# Reshaping a nanobody's loops against YgiN

An aspartate sits on a helix of the quinol monooxygenase YgiN, from Bacteroidota, flanked by an arginine and a glutamate. Our binder, a nanobody, is modelled against this charged patch and its surroundings. Every structure and binding outcome here is a computer prediction, not a measurement.

The target: MKAVKVTYTVAREFAEKNNQNIQAFLEEVKAIGDHGMRYHVFLAEDGKTFTHLSIYNNDASQKRFLALKTFLTFQQQRDENLESEPRIEALNLLHTSHAVFN

The starting nanobody: QVQLQESGGGLVQAGGSLRLSCAASGRTFSLAAMGWFRQAPGKEREFVAAVKRSDGSTYYADSVKGRFTISRDNAKNTVFLQMNSLKPEDTAVYYCAGLRNFIPDIPAEAVNYWGKGTQVTVSS

Backbone model:
Amino acid sequence: MKAVKVTYTVAREFAEKNNQNIQAFLEEVKAIGDHGMRYHVFLAEDGKTFTHLSIYNNDASQKRFLALKTFLTFQQQRDENLESEPRIEALNLLHTSHAVFN
Amino acid sequence: QVQLQESGGGLVQAGGSLRLSCAASGRTFSLAAMGWFRQAPGKEREFVAAVKRSDGSTYYADSVKGRFTISRDNAKNTVFLQMNSLKPEDTAVYYCAGLRNFIPDIPAEAVNYWGKGTQVTVSS
Repeated sequence: MKAVKVTYTVAREFAEKNNQNIQAFLEEVKAIGDHGMRYHVFLAEDGKTFTHLSIYNNDASQKRFLALKTFLTFQQQRDENLESEPRIEALNLLHTSHAVFN
Repeated sequence: QVQLQESGGGLVQAGGSLRLSCAASGRTFSLAAMGWFRQAPGKEREFVAAVKRSDGSTYYADSVKGRFTISRDNAKNTVFLQMNSLKPEDTAVYYCAGLRNFIPDIPAEAVNYWGKGTQVTVSS
């Protein structure tokens, strides 16, 4: 089962808007219902470094997410406000304390 | 932002070859992959090939495997599509694509940056 970790830093004045854009695309995901994703977003103590950790049950779930207009809007606005290159890591899920998908 | 500029399209006879180039400029370090889509008249834009920045892995649509080769010059932020054994059904506008996230067979709707396109016409 594959996971993706993305870490990036935005300009401090953009951090609240970035948070709002994340809320928007996650609300669209939740509206799908059984979307086949586990998506977590973390904010570092500096208030402007974000980490997104995503897990997909299959490629179709990931493809649907990548095509969401709210997610594309988030990416575009984030890219205009980056302080540093996003780091993208493909990870393999090895162990969990709970079932990731039911 | 990222700007993408294609070149190398044209008219070629069936069985011939063409090499497409795409130069990326701007914040190119943010791209996880670059690649090519194509759109034939009356059809939807379809994936052709991509190359990942991280490890240079290449991916091809089944319809072009063995005939097309994608390569990347990281120093110049340029990708190339070598198209050999061209067929009339390869006739299309070819678009360079820039992607922040890549998955095989990624839908066109998930592409972050598009080039303007270059026409490839394969005559029989």

Numbering runs sequentially along each chain, with no antibody scheme. That aspartate is the target's Asp79, and it starts out in a salt bridge with Arg100 of the binder's CDR3 loop. The rest of CDR3 reaches across the target's Lys63, Leu66 and Gln75, while CDR1 and CDR2 meet the loop around its Glu85. Each candidate swaps binder residues in the best design so far.

## Glutamate in place of Asn101

Problem: With glutamate in place of Asn101, how well does this nanobody bind?

Solution: Probably better than before. This CDR3 residue still rests on the target's Leu66 but gives up its hydrogen bond to Gln75, and binder Arg27 loses a backbone bond. The contacts don't explain the gain. Glu101 carries forward.

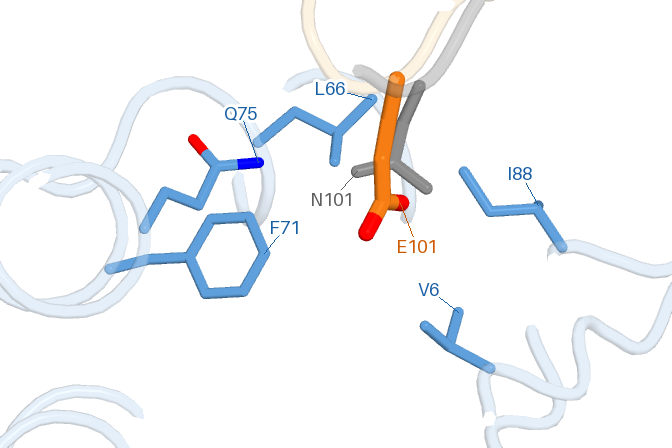
Glutamate in place of Asn101 near the target's Leu66 and Gln75, with the old side chain gray, the new one orange and target residues blue. In every panel, a dashed line is a polar contact in that particular model; the text goes by what most predictions agree on, which may be fewer bonds.

## Threonine in place of Ile106

Problem: What happens to binding with threonine in place of Ile106?

Solution: It probably deteriorates. In CDR3, isoleucine only grazes the target's Leu66, and threonine makes no lasting contact. A smaller, more polar side chain may support the loop less well beside that leucine. Ile106 stays.

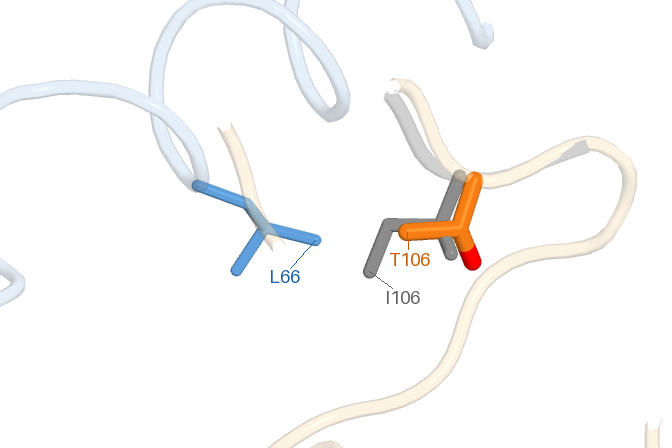
Threonine in place of Ile106, with the target's Leu66.

## Leucine in place of Ile103, threonine in place of Pro104

Problem: Would leucine at 103 and threonine at 104 make the binder better?

Solution: Probably not; it looks far worse. In CDR3, Ile103 lay against the target's Asp59, Gln62 and Lys63, and Pro104's backbone bonded to Lys63. Now the binder cannot be placed reliably. Losing proline's rigidity may loosen the loop, but the swaps can't be separated here. Both are dropped.

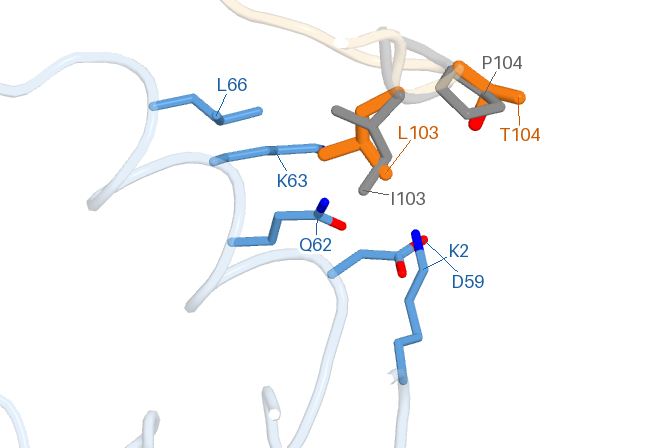
Leucine in place of Ile103 and threonine in place of Pro104, near the target's Asp59, Gln62 and Lys63.

## Lysine in place of Arg27, isoleucine in place of Leu99

Problem: Which binds more strongly, the best design so far or one with lysine at 27 and isoleucine at 99?

Solution: The candidate is predicted to be stronger. In CDR1, Arg27 bonded to the backbone of the target's Asp79 and leaned on Glu80; lysine bonds to Glu80's backbone, keeping a positive charge near the acids. CDR3 position 99 has no steady contact either way. Credit can't be divided, and both carry forward.

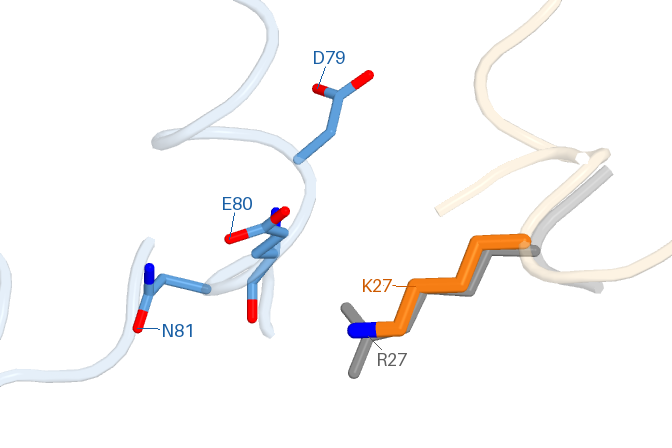
Lysine in place of Arg27, with the target's Asp79, Glu80 and Asn81.

## Serine in place of Arg100

Problem: Does serine in place of Arg100 undermine what the binder already does well?

Solution: No, it is predicted to build on it by a wide margin. Arginine formed a salt bridge with the target's Asp79 but also sat near the like-charged Arg78. Serine hydrogen-bonds to Asp79, and binder Gln1 and Lys27 settle against the target's Glu80. Shedding bulk and repulsion plausibly outweighs the lost bridge. Ser100 carries forward.

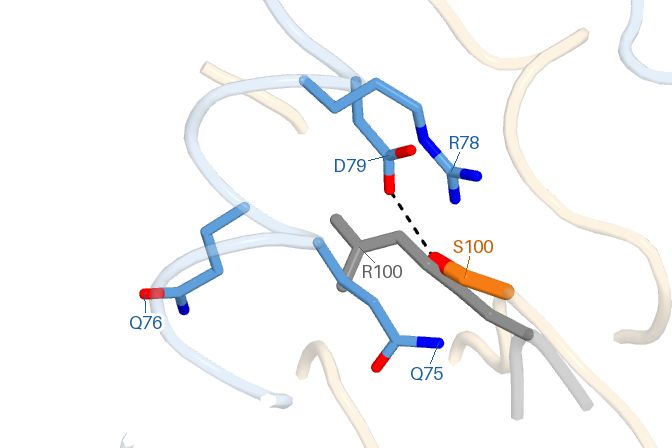
Serine in place of Arg100, with the target's Gln75, Arg78 and Asp79.

## Arginine in place of Ser30

Problem: Would arginine in place of Ser30 make binding worse or better?

Solution: Much worse, by prediction. This CDR1 serine nestles against the target's Asp79. Arginine reaches Leu82 and its backbone instead, while binder Lys27 loses its bond there and Tyr113 its bond to Asp79. The long side chain seems to displace its neighbours. Ser30 stays.

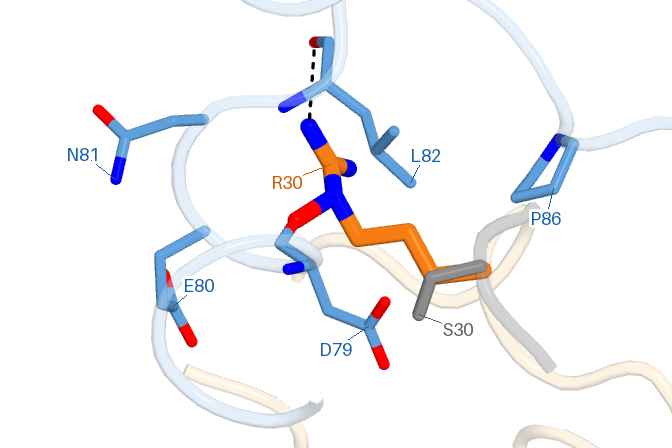
Arginine in place of Ser30, near the target's Asp79 and Leu82.

## Aspartate in place of Lys27 and Pro104

Problem: With aspartate at both 27 and 104, how well does the nanobody bind?

Solution: Probably less well. Lys27's backbone bonds to the target's Glu80 and Leu82 vanish, leaving an acid brushing two acids, Asp79 and Glu80. Position 104 still only skims the target's Lys63, though binder Asp105 gains a salt bridge there. Repulsion at 27 is plausible but not isolated. Neither swap is kept.

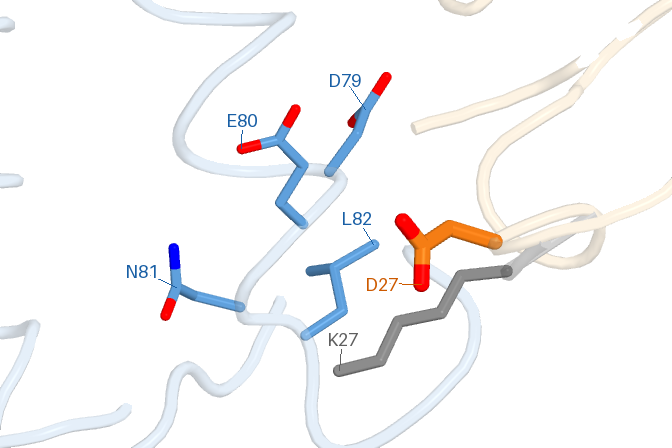
Aspartate in place of Lys27, with the target's Asp79, Glu80 and Leu82.

## Serine in place of Tyr113

Problem: What happens to binding with serine in place of Tyr113?

Solution: It probably stays level. At the end of CDR3, tyrosine lies on the target's Gln76 and hydrogen-bonds to Asp79; serine does neither. Those contacts may be dispensable, or offset by a new salt bridge from binder Asp105 to the target's Lys63. Tyr113 stays.

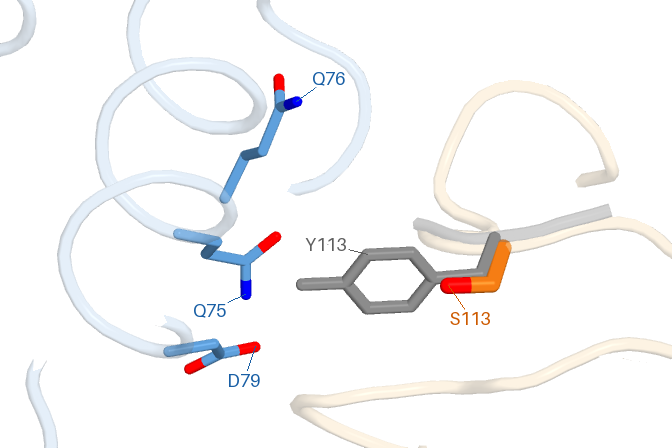
Serine in place of Tyr113, with the target's Gln75, Gln76 and Asp79.

## Glycine in place of Ala32, aspartate in place of Asn112

Problem: Would glycine at 32 and aspartate at 112 improve the binder?

Solution: Probably not; it looks much worse. CDR1 loses a faint touch on the target's Ile88, and CDR3 loses Asn112's hydrogen bond to Gln75. Aspartate lacks asparagine's donor group, and glycine adds flexibility, so either could be responsible. Both are dropped.

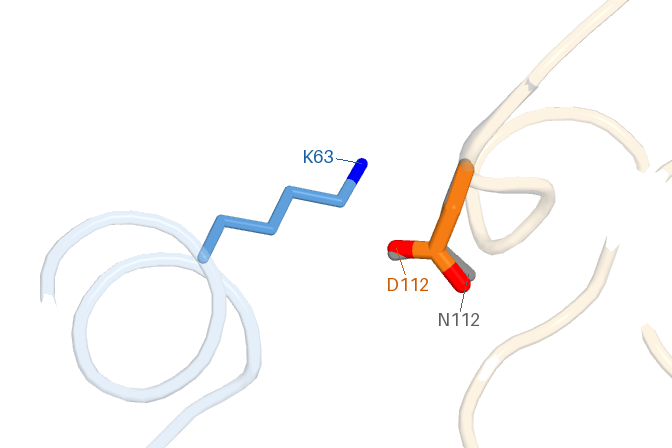
Aspartate in place of Asn112, with the old binder laid onto the new pose and the target's Lys63 drawn.

## Glutamine in place of Glu101

Problem: Which binds more strongly, the best design so far or one with glutamine in place of Glu101?

Solution: Neither; they are predicted to be equivalent. Both side chains rest on the target's Leu66, suggesting that the negative charge matters little. Glu101 stays.

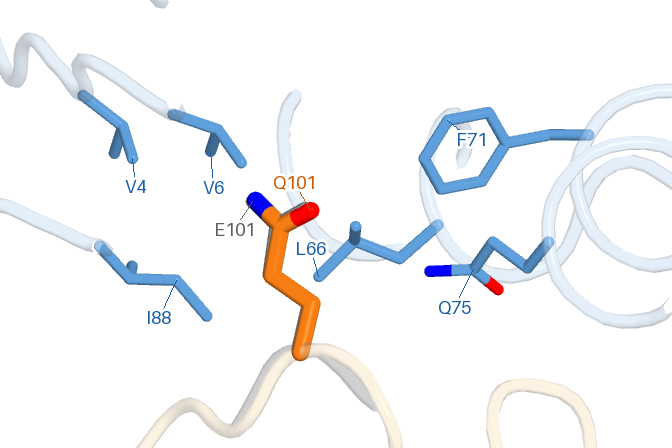
Glutamine in place of Glu101, near the target's Leu66, Phe71 and Gln75.

## Tryptophan in place of Tyr113

Problem: Does tryptophan in place of Tyr113 undermine the existing interface?

Solution: Yes, binding is predicted to weaken. Tryptophan keeps the contact with the target's Gln76 but loses the bond to Asp79. Since serine lost that bond without penalty, the larger ring may be the trouble. Tyr113 stays.

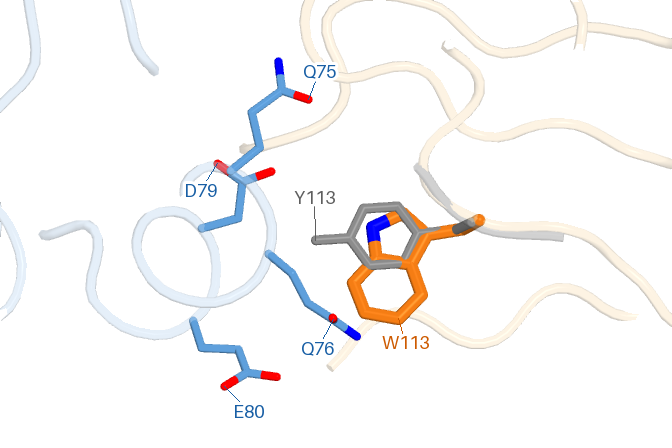
Tryptophan in place of Tyr113, with the target's Gln76, Asp79 and Glu80.

## Isoleucine in place of Asn112

Problem: Would isoleucine in place of Asn112 make binding worse or better?

Solution: The prediction is far worse. Isoleucine touches the target's Leu72, Gln75 and Gln76 and makes a backbone bond to Gln76. But the hydrogen bond to Gln75 goes, as does binder Tyr113's to Asp79. This spot seems to prefer a neutral amide over extra packing. Asn112 stays.

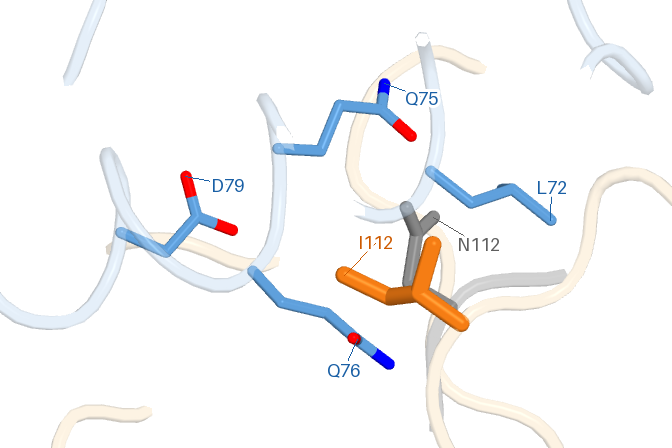
Isoleucine in place of Asn112, with the target's Leu72, Gln75 and Gln76.

## Phenylalanine in place of Glu101

Problem: With phenylalanine in place of Glu101, how well does the nanobody bind?

Solution: Probably about as well as before. The ring keeps the target's Leu66 and adds Val4 and Ile88, natural hydrophobic partners. Losses at binder Gln1 and Pro107 may cancel any benefit. Glu101 stays.

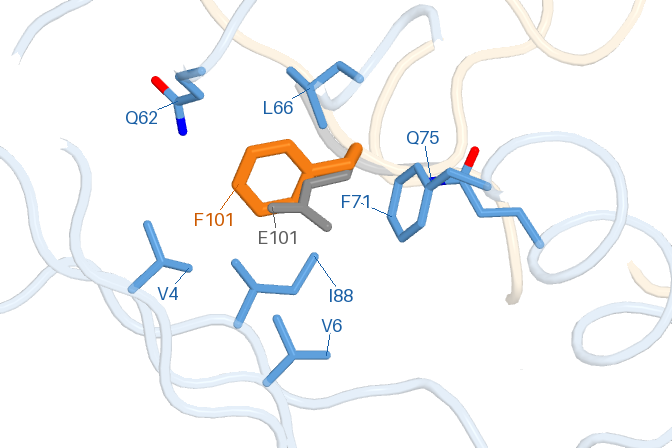
Phenylalanine in place of Glu101, with the target's Val4, Leu66 and Ile88.

## Asparagine in place of Ser30

Problem: What happens to binding with asparagine in place of Ser30?

Solution: It probably deteriorates. Asparagine adds a hydrogen bond to the target's Asp79, but binder Gln1, Lys27 and Tyr113 each lose one. Even modest growth here appears to disturb the surrounding network. Ser30 stays.

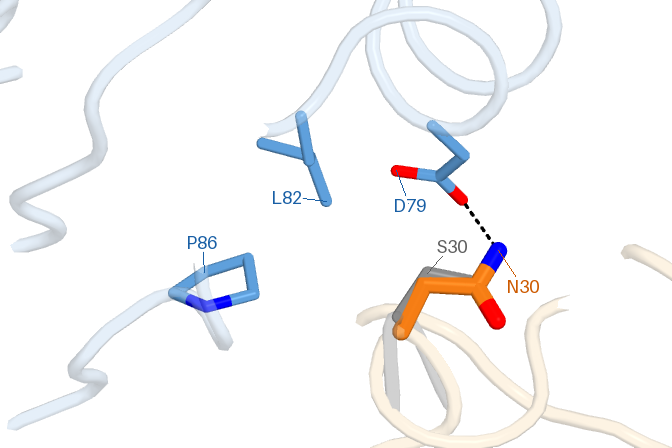
Asparagine in place of Ser30, with the target's Asp79, Leu82 and Pro86.

## Tyrosine in place of Ser100, glutamine in place of Tyr113

Problem: Would tyrosine at 100 and glutamine at 113 make a better binder?

Solution: Probably not; it looks far worse. Tyr100 keeps the bond to the target's Asp79 and presses on it and Gln75, while Gln113 loses its hold on the target. Binder Gln1 and Lys27 stop resting on the target's Glu80. Crowding at 100 is possible, though this pair can't establish it. Both are dropped.

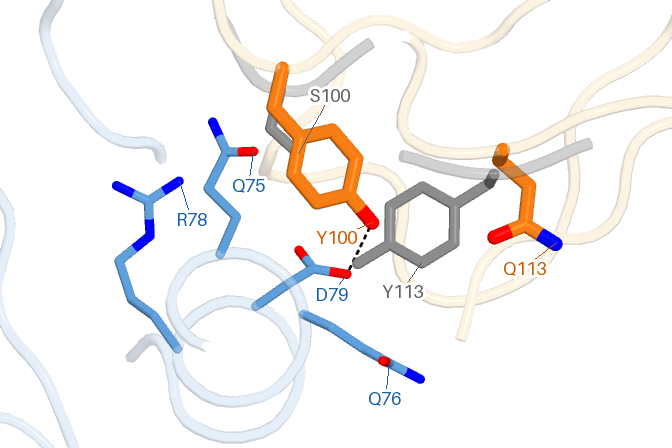
Tyrosine in place of Ser100 and glutamine in place of Tyr113, near the target's Gln75, Gln76 and Asp79.

## Tyrosine in place of Ser100

Problem: Which binds more strongly, the best design so far or one with only tyrosine in place of Ser100?

Solution: The best design so far, by a large predicted margin. Tyrosine still bonds to the target's Asp79 and reaches Ile88, but the binder shifts, losing bonds to the target's Glu80 as CDR1 gains contacts with Glu85. The ring alone is enough to hurt, apparently through bulk. Ser100 stays.

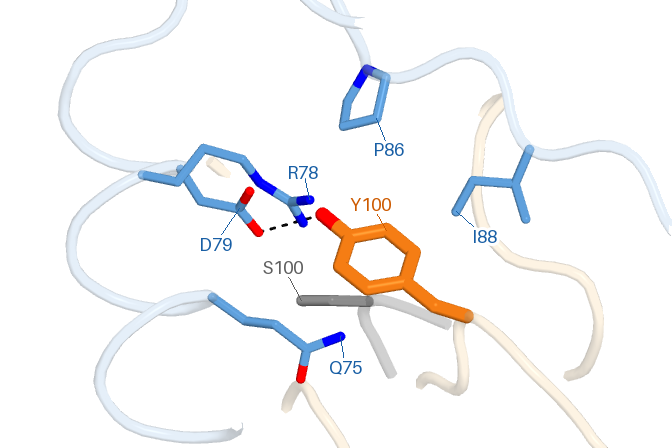
Tyrosine in place of Ser100, with the target's Arg78, Asp79 and Ile88.

## Asparagine in place of Ser100

Problem: Does asparagine in place of Ser100 undermine the interface?

Solution: Yes, predicted binding falls. The bond to the target's Asp79 survives and binder Ser30 adds another, but Lys27 loses its bond to the backbone of the target's Leu82. Size again fits: asparagine costs less than arginine or tyrosine. Ser100 stays.

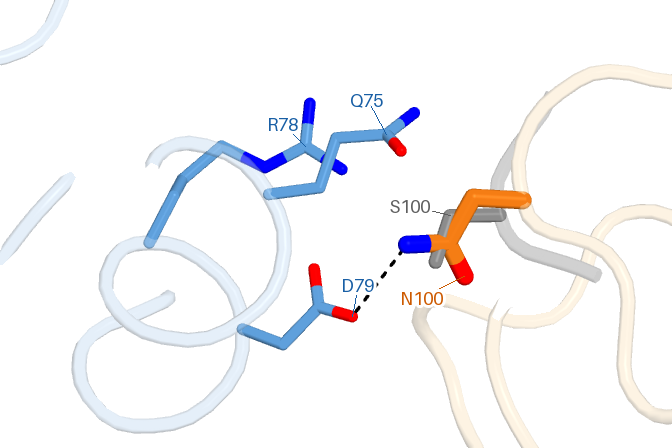
Asparagine in place of Ser100, with the target's Gln75, Arg78 and Asp79.

## Alanine in place of Ser30, leucine in place of Ile103

Problem: Would alanine at 30 and leucine at 103 make binding worse or better?

Solution: Neither, by prediction. Alanine sits against the target's Asp79 as serine did, and leucine covers Gln62, Lys63 and Leu66 as isoleucine did. That casts suspicion on Thr104 in the earlier pairing, although the binder has changed since. Neither swap is kept.

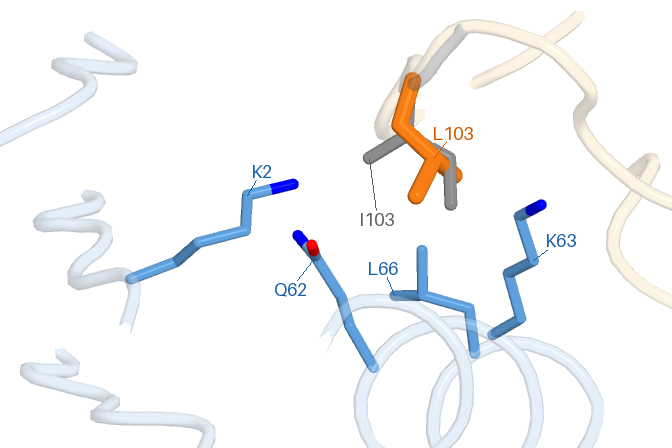
Leucine in place of Ile103, with the target's Gln62, Lys63 and Leu66.

## Valine in place of Ser30

Problem: With valine in place of Ser30, how well does the nanobody bind?

Solution: Probably less well. Valine touches the target's Leu82 as well as Asp79, but binder Gln1 and Lys27 each give up a contact with the target's Glu80. A branched side chain seems too wide here. Ser30 stays.

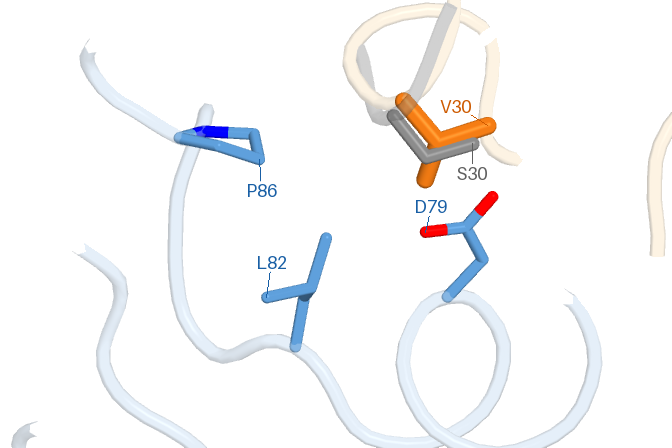
Valine in place of Ser30, with the target's Asp79, Leu82 and Pro86.

## What this target wants

The best design overall carries Lys27, Ile99, Ser100 and Glu101. It is predicted to bind far better than the start, with a confidently modelled interface.

Its sequence: QVQLQESGGGLVQAGGSLRLSCAASGKTFSLAAMGWFRQAPGKEREFVAAVKRSDGSTYYADSVKGRFTISRDNAKNTVFLQMNSLKPEDTAVYYCAGISEFIPDIPAEAVNYWGKGTQVTVSS

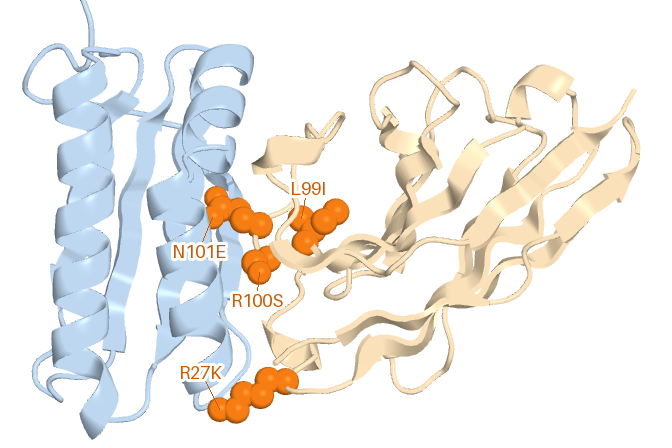
The final complex, with the target pale blue, the binder pale orange and the side chains that differ from the start as orange spheres.

Above all, the predictions favor small side chains around the target's Asp79: serine at binder position 100, and serine or perhaps alanine at 30. Larger residues fare worse at both, even when they add a hydrogen bond or salt bridge.

They also favor lysine at 27, bonding to the backbone of the target's Glu80 and Leu82, and asparagine at 112, bonding to Gln75. Binder position 103 suits isoleucine or leucine over the target's Gln62, Lys63 and Leu66, and 101 accepts glutamate, glutamine or phenylalanine against Leu66. Binder Phe29 and Arg53 hold the loop around the target's Glu85, though neither was varied.

The modelled results argue against threonine at 106, isoleucine at 112 and tryptophan at 113. An acid at 27 or 112, or the loss of Pro104, also looks risky, though each was tried only alongside another swap.